# Nanobody variants against a bacterial hydrogenase iron-sulfur subunit

Target, a bacterial hydrogenase iron-sulfur subunit: MSEFEPKIILFYCQFCPDKGINSACSADFRMPSNIKRIRIPCAGSVDILHLMHALEAGADGAFVLACMEGDCHNETGNVKAQKRVDYVKKLLEDLGLEPDRVGIYYLNSSQGPGLKNIAKEILDKIKELGPSPLAVSEAA

Starting nanobody, numbered sequentially rather than by an antibody scheme: QLQLVESGGGLVQAGGSMRLSCAASGSSEDFYRGWHRQAPGKQRELVAAIQFDITGYDDSVKGRFTISRDNTKNTVYLQMNSLKVEDTAVYYCARPDLSHDGEFYWGQGTQVTVSS

The predicted pose of the binder on its target:
């Protein structure tokens, strides 16, 4: 069995995740180094190009962390983000790639300990899928 | 403003070959491109897709069709070999519309007719 170290991009909303999670859970939780976080103003700021570019740049998975409650500024932003993730899943299927290399997760302010579980779920999912074919550029 | 222009269609005998081209102008992001086709009375269906070096094909054309890209011309090709009468359709080039989630920009289409 070859050792596989997943490379993951996580786009996360700066409002609800910062407020609820940092004060309750994230101070004691260290995000695995496999997950590179990109802070965004709102989940609706992520488009299909951002998700596809992350995969093309070498990520094995690209995910969105959104918040629907608390200080979330734009409920329609979450709907747009969900639609864009679903659309990227279809584009990946067209290319013969696993659609679950992209996804969206929701973190409510009342669910402070959820970040650890989301990170685990993402890592477990990508470990099962294996390296992205888009991430392989020069195999000798 | 993105425009997609298909060319290369026409009449060909079964067993023959044909190459379609899809040139993009305006917005020039080299990104996912797909070929779709629509036979009379049928829904438009995916034929092939390309993103960088990764390609995907519908089962009905796998092994007979090859999608490729010329980055210097912002053009995607569909090489169609061993053509069958069932391949008769209008072939459309598609690119995701970044402004309208879940939509494609479509070309005007090029007719491919395969005669027996």
């Amino acid at each position: 069995m070859s050792e596989f170290e997943p490379k993951i991009i996580l786009f996360y909303c700066q409002f609800c995740p910062d407020k609820g999670i940092n004060s309750a859970c994230s101070a004691d939780f260290r995000m695995p180094s496999n997950i590179k976080r990109i802070r965004i103003p709102c989940a609706g700021s992520v488009d299909i190009l951002h998700l596809m570019h992350a995969l093309e740049a070498g990520a094995d998975g690209a995910f969105v962390l959104a918040c629907m409650e608390g200080d979330c500024h734009n409920e329609t932003g979450n709907v747009k983000a969900q639609k864009r993730v679903d659309y990227v899943k279809k584009l990946l299927e067209d290319l013969g790639l696993e659609p679950d290399r992209v996804g969206i997760y929701y973190l409510n302010s009342s669910q402070g300990p959820g970040l650890k579980n989301i990170a685990k779920e993402i890592l477990d999912k990508i470990k099962e899928l294996g390296p992205s074919p888009l991430a392989v550029s020069e195999a000798a | 403003q993105l425009q997609l222009v298909e060319s290369g269609g026409g009449l060909v005998q079964a067993g023959g070959s044909m190459r379609l081209s899809c040139a993009a102008s305006g917005s020039s992001e080299d990104f996912y491109r797909g070929w779709h086709r629509q036979a009379p009375g049928k829904q438009r269906e995916l034929v092939a897709a390309i993103q960088f070096d990764i390609t995907g094909y519908d089962d009905s054309v796998k092994g007979r069709f090859t999608i490729s890209r010329d980055n210097t011309k912002n053009t995607v090709y569909l090489q169609m070999n061993s053509l069958k009468v069932e391949d008769t359709a209008v072939y459309y080039c598609a690119r995701p519309d970044l402004s309208h989630d879940g939509e494609f920009y479509w070309g005007q289409g090029t007719q491919v007719t395969v005669s027996s």

All structures and effects on binding are computed predictions, not measurements.

## Y32V/D101Q

In the binder's CDR1, Y32 packs against target L91, D94 and L95 and hydrogen-bonds to D94. In CDR3, D101 contacts target K83 and forms a salt bridge with R84. Mutating both is predicted to be harmful, so the starting design remains the parent sequence. The model cannot place the variant reliably. Valine lacks tyrosine's reach and hydroxyl, which may contribute.

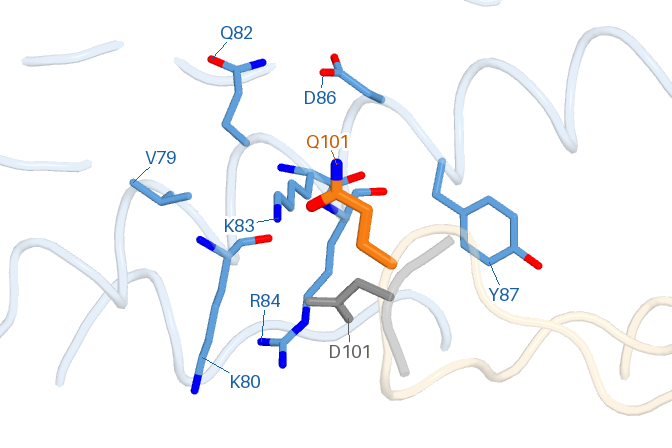
D101Q near target K83, R84 and Y87, with the old side chain gray, the new one orange and target residues blue. Here and below, any dashes link polar atoms that lie close in one sampled model; the description keeps to bonds found in a majority of the models.

## I50W/P96F

Binder I50 in CDR2 only grazes target L95, while P96 in CDR3 rests against target I48, Y87 and L91. This variant is far less likely to bind, by the model, and is dropped. No dependable pose emerges. Both mutations add bulk, so crowding is a plausible cause.

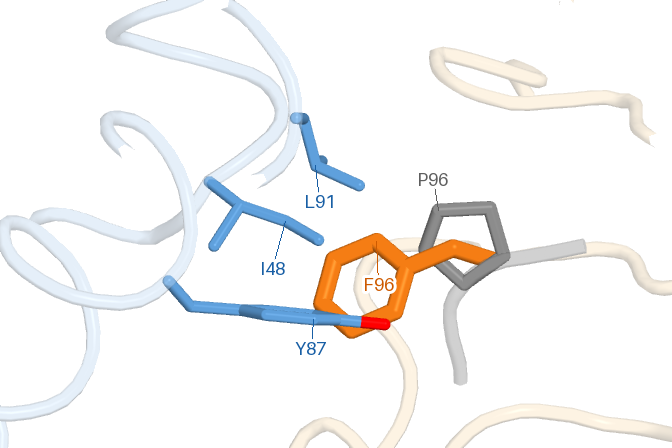
P96F beside target I48, Y87 and L91.

## Y32G/D101Y

Glycine removes the binder ring that covers target L91, D94 and L95, and tyrosine replaces the aspartate paired with target R84. The combination is predicted to be very harmful and is not kept. Its binding geometry is uncertain, but a new ring in CDR3 apparently cannot make up for the one lost from CDR1.

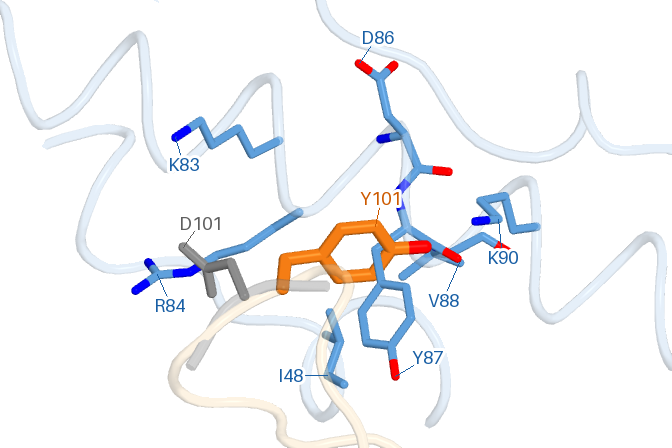
D101Y near target K83, R84 and Y87.

## A49L/D101N

Binder A49 in CDR2 lies against target D94, and binder D101 against target K83 and R84. By the model, the variant is much less likely to bind, and the parent sequence stands. There are no trustworthy contacts to inspect. Leucine may be too large and nonpolar for a site beside an aspartate, although D101N could share the responsibility.

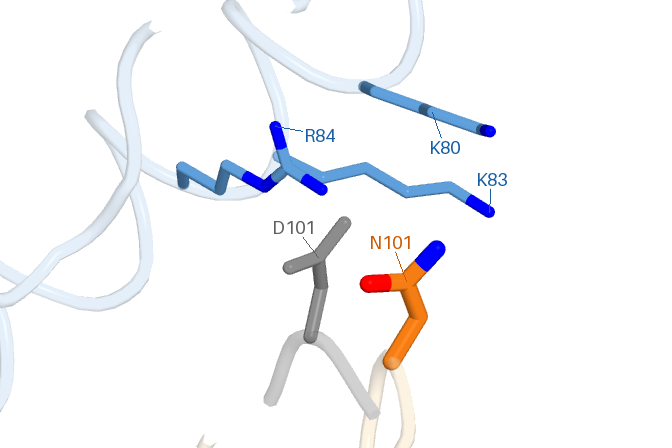
D101N near target K80, K83 and R84.

## E29D/D101P

This variant shortens CDR1 residue E29, which touches target L49, and puts proline in place of the binder's salt-bridge partner for target R84. The pair is predicted to be helpful, and both mutations enter the parent sequence.

D29 makes no consistent contact here, whereas P101 packs against target K83, R84 and Y87. The salt bridge therefore seems dispensable. Proline may stiffen CDR3 while offering a nonpolar ring to the target tyrosine, but its effect is not separated from that of E29D.

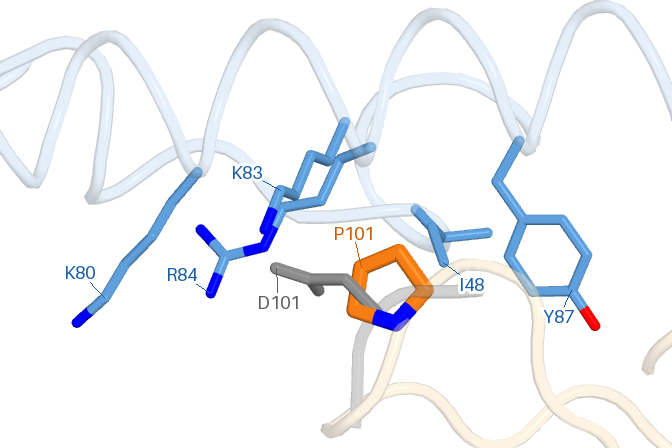
D101P among target I48, K83, R84 and Y87.

## F31G/Q51L

In the parent sequence, CDR1 residue F31 covers target I48, L49 and M52. CDR2 residue Q51 touches target M52 and L95 and hydrogen-bonds to E56. The variant is more likely to bind, by the model, and is carried forward.

G31 has no lasting contact, but L51 meets target L95 and L134. Binder A49 also gains target L95, and binder F52 gains target M52. Better hydrophobic packing across CDR2 may outweigh the lost ring and hydrogen bond.

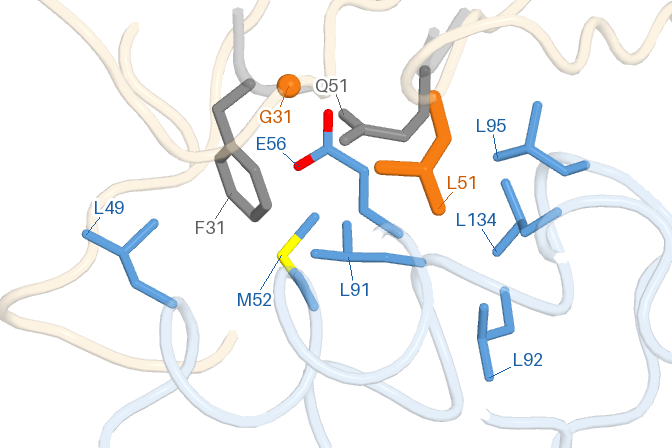
Q51L and F31G with target L49, M52, E56, L95 and L134.

## I50F/E103T

Binder I50 brushes target L95, and E103 in CDR3 hydrogen-bonds through its backbone to target Y87. These mutations are predicted to be strongly harmful and are discarded. F50 remains marginal and T103 keeps the backbone bond, so the contacts do not explain the result.

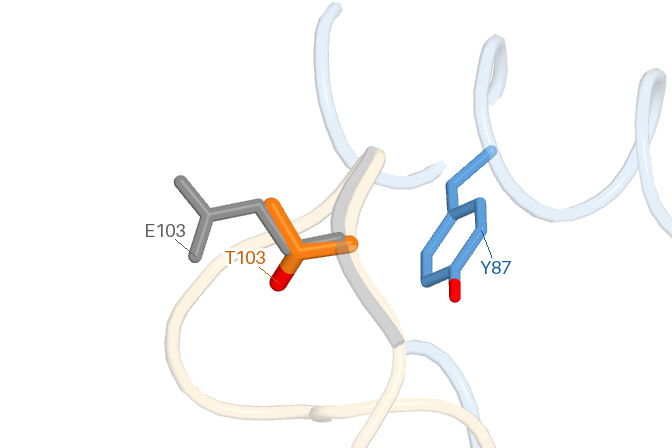
E103T beside target Y87.

## D30A/E103L

Two acidic binder residues become nonpolar: D30 in CDR1, which touches target M52, and E103, with its backbone bond to target Y87. The change is predicted to be harmless but brings no clear gain, so the parent sequence is retained. Both contacts persist, suggesting that neither depends on a carboxylate.

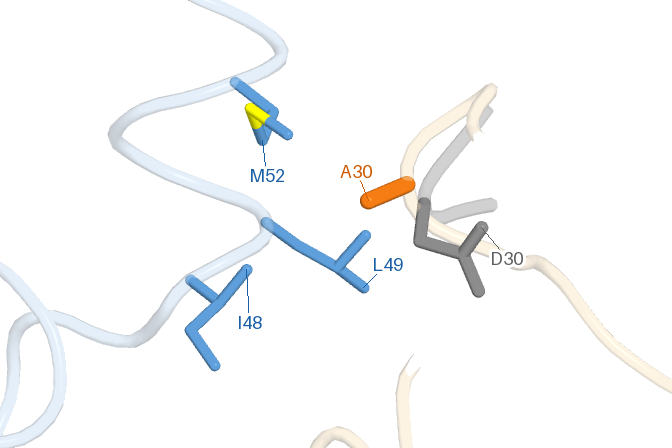
D30A near target I48, L49 and M52.

## Y32G/D53R

Binder Y32 engages target L91, D94 and L95, while D53 in CDR2 sits near the like charge of target E138. The model rates this variant far less likely to bind, and it is set aside. It has no reliable pose. Reversing the charge could relieve repulsion, but any such benefit is probably overwhelmed by losing the tyrosine.

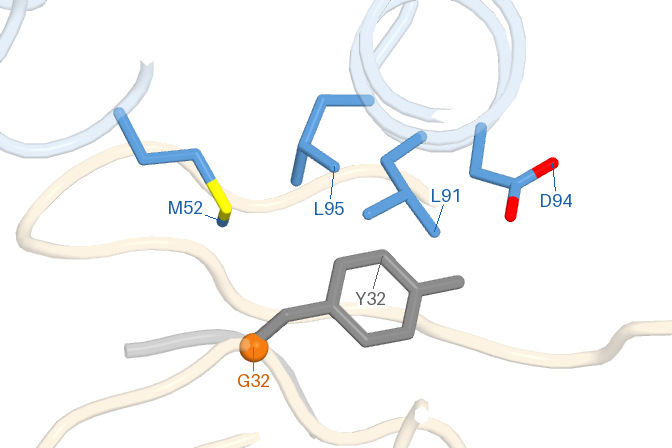
Y32G with target M52, L91, D94 and L95.

## F52Y/G56R

Both mutations fall in CDR2, where F52 packs against target M52 and E56, and G56 skims target D94 and L95. Together they are predicted to be very harmful and are not adopted. The model leaves the complex unresolved. The added hydroxyl may be costly to bury, or arginine may not fit where glycine does.

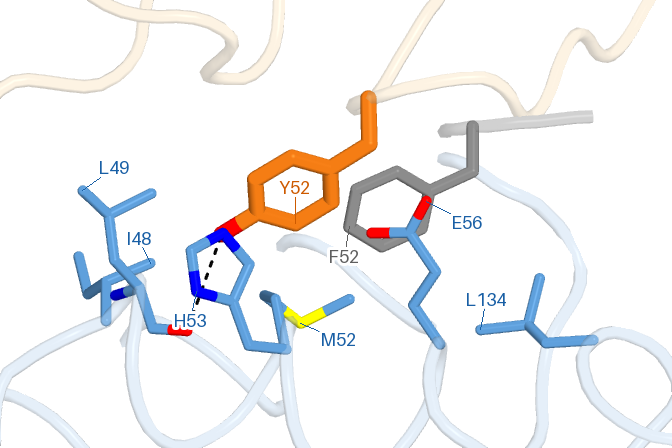
F52Y near target M52, H53, E56 and L134.

## F52Y/E103Q

The binder ring against target M52 and E56 again gains a hydroxyl, now alongside a conservative mutation of E103, whose backbone bonds to target Y87. This variant is much less likely to bind, by the model, and is rejected. Its placement is uncertain. Because position 103 tolerates leucine and both F52Y variants fare badly, the hydroxyl is the likelier cause.

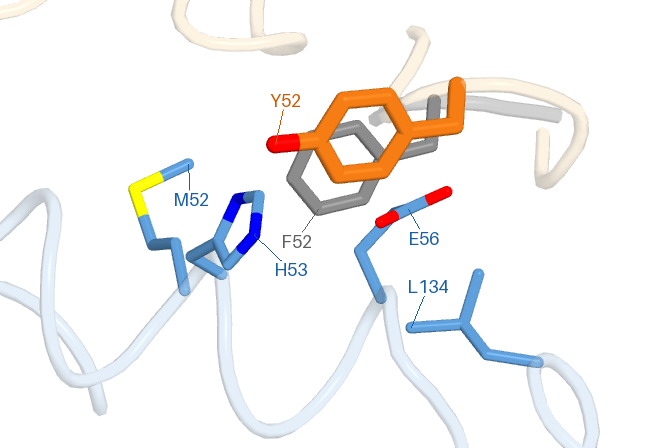
F52Y with target M52, H53, E56 and L134.

## Y32G/I54Y

Binder Y32 gives up the ring that meets target L91, D94 and L95. In CDR2, tyrosine replaces I54, which contacts target L95, L97, P133 and L134. The pair is predicted to be highly harmful, leaving the parent sequence unchanged. No credible pose results. Y32G has now fared poorly with three different partners, which points to it and leaves the effect of I54Y open.

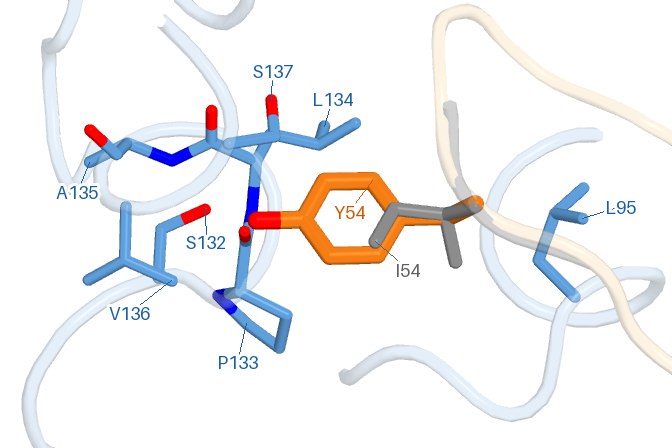
I54Y near target L95, P133, L134 and V136.

## D29W/F104I

In the current parent sequence, D29 makes a backbone hydrogen bond to target H53, and CDR3 residue F104 leans on target L91. By the model, mutating both makes binding far less likely, and neither mutation is kept. The new contacts cannot be assigned. Isoleucine may cover target L91 less well, or tryptophan may disturb CDR1.

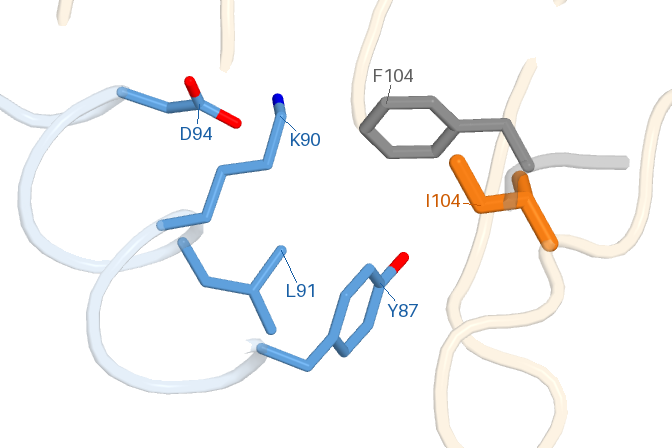
F104I beside target Y87, K90, L91 and D94.

## G31F/I54Y

Phenylalanine returns at binder position 31, where glycine has no stable contact, and tyrosine replaces I54 against target L95, L97, P133 and L134. The combination is predicted to be helpful and becomes the parent sequence.

F31 packs against target L49 and M52, Y54 keeps the isoleucine's partners, and binder F52 gains target L55. Fuller coverage of the hydrophobic surface probably accounts for the gain, though neither mutation is isolated. The earlier F31G/Q51L variant may thus have improved in spite of its glycine.

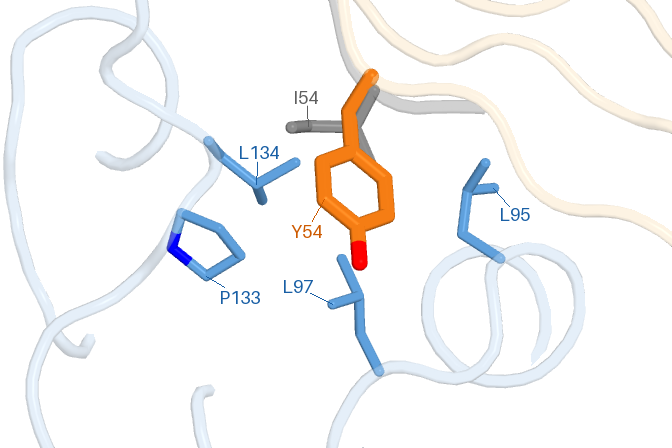
I54Y against target L95, L97, P133 and L134.

## Y54W/E103T

This variant enlarges binder Y54, which lies on target L95, L97, P133 and L134, and mutates E103, the backbone partner of target Y87. It is less likely to bind, by the model, and is not carried forward.

W54 keeps those contacts and adds a hydrogen bond to the backbone of target L95, while T103 preserves its own bond. Binder D29 gains a hydrogen bond to target H53, and binder F31 reaches target L91. However, binder L51 loses target L134 and binder F52 loses target L55. Tryptophan may displace its neighbours, or the β-branched threonine, present in two unfavorable variants, may strain CDR3.

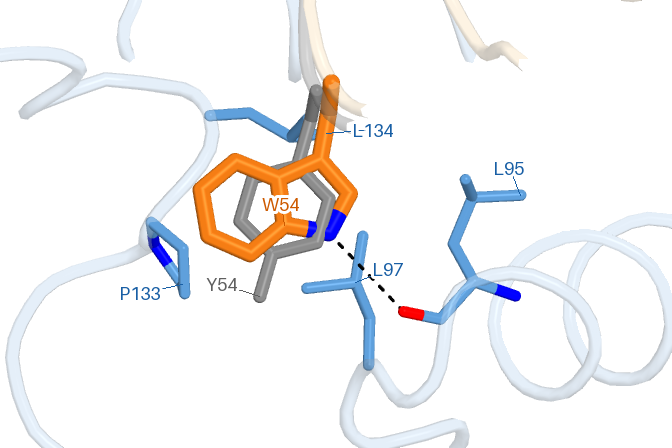
Y54W against target L95, L97, P133 and L134.

## F52N/P101Y

Binder F52 now spans target M52, L55, E56 and L134, and binder P101 fits against target I48, K83, R84 and Y87. Replacing both is predicted to be severely harmful, so the parent sequence stays.

N52 makes only glancing contact with target E56, and Y101 retains just K83 and R84. Binder D29 and Y32 also lose their packing against target L49 and D94, respectively. Reduced nonpolar contact in both mutated loops is the likely reason.

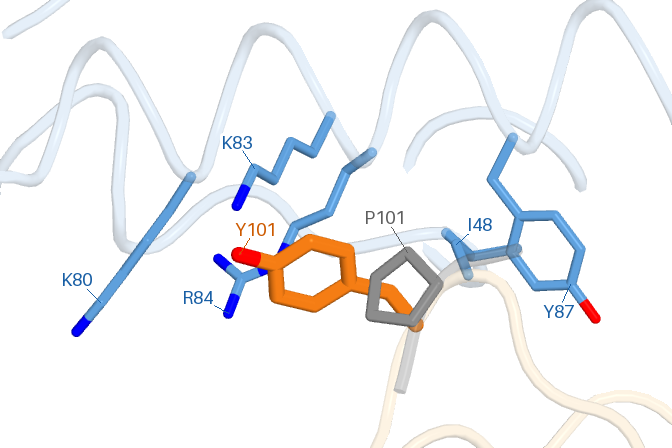
P101Y near target I48, K83, R84 and Y87.

## L51G/P101T

Glycine removes the binder leucine touching target M52, L95 and L134, and threonine replaces the proline against target I48, K83, R84 and Y87. The model finds this variant far less likely to bind, and it is dropped. No convincing pose is obtained. Both mutations could loosen their loops as well as sacrifice packing.

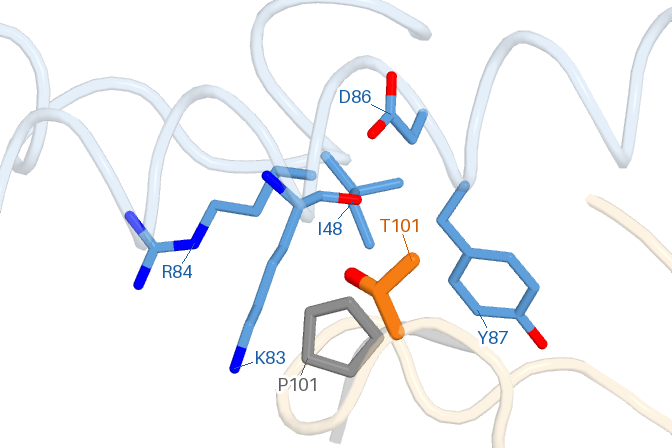
P101T with target I48, K83, R84 and Y87.

## E29D/Q51L/I54Y/D101P

The best design overall is the G31F/I54Y variant, which carries these four mutations relative to the start. By the model, it is far more likely to bind than the starting nanobody, and its interface is predicted with confidence.

Final sequence: QLQLVESGGGLVQAGGSMRLSCAASGSSDDFYRGWHRQAPGKQRELVAAILFDYTGYDDSVKGRFTISRDNTKNTVYLQMNSLKVEDTAVYYCARPDLSHPGEFYWGQGTQVTVSS

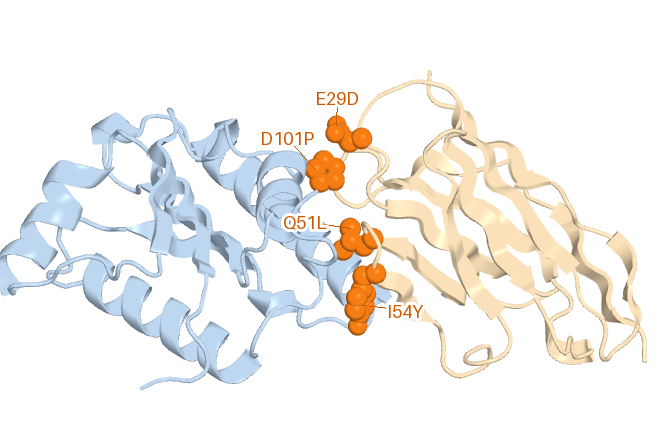
The final complex, with the target pale blue, the binder pale orange and the side chains that differ from the start as orange spheres.

## What the predictions favor

The predictions favor a largely hydrophobic binding face laid over the target's helices and its loop at P133 and L134. Tyrosine at binder position 32 appears central, covering target L91 and L95 while hydrogen-bonding to D94. In CDR2, they favor leucine at 51, phenylalanine at 52 and tyrosine at 54, which together cover target M52, L55, L95, L97, P133 and L134. Binder F31 extends that coverage to target L49.

In CDR3, the preferred designs have proline at 101, against target I48, K83, R84 and Y87, even at the cost of a salt bridge. Binder P96, L98 and F104 supply further nonpolar packing. Position 103 bonds through its backbone, and neither it nor position 30 seems to need a charge.

Because mutations come in pairs, the cautions about single binder positions are inferences. The predictions argue most consistently against shrinking Y32, making F52 more polar and placing threonine at 103. They also disfavor variants with aromatic residues at 50 and, on thinner evidence, those with added bulk at 49, 56 or 96.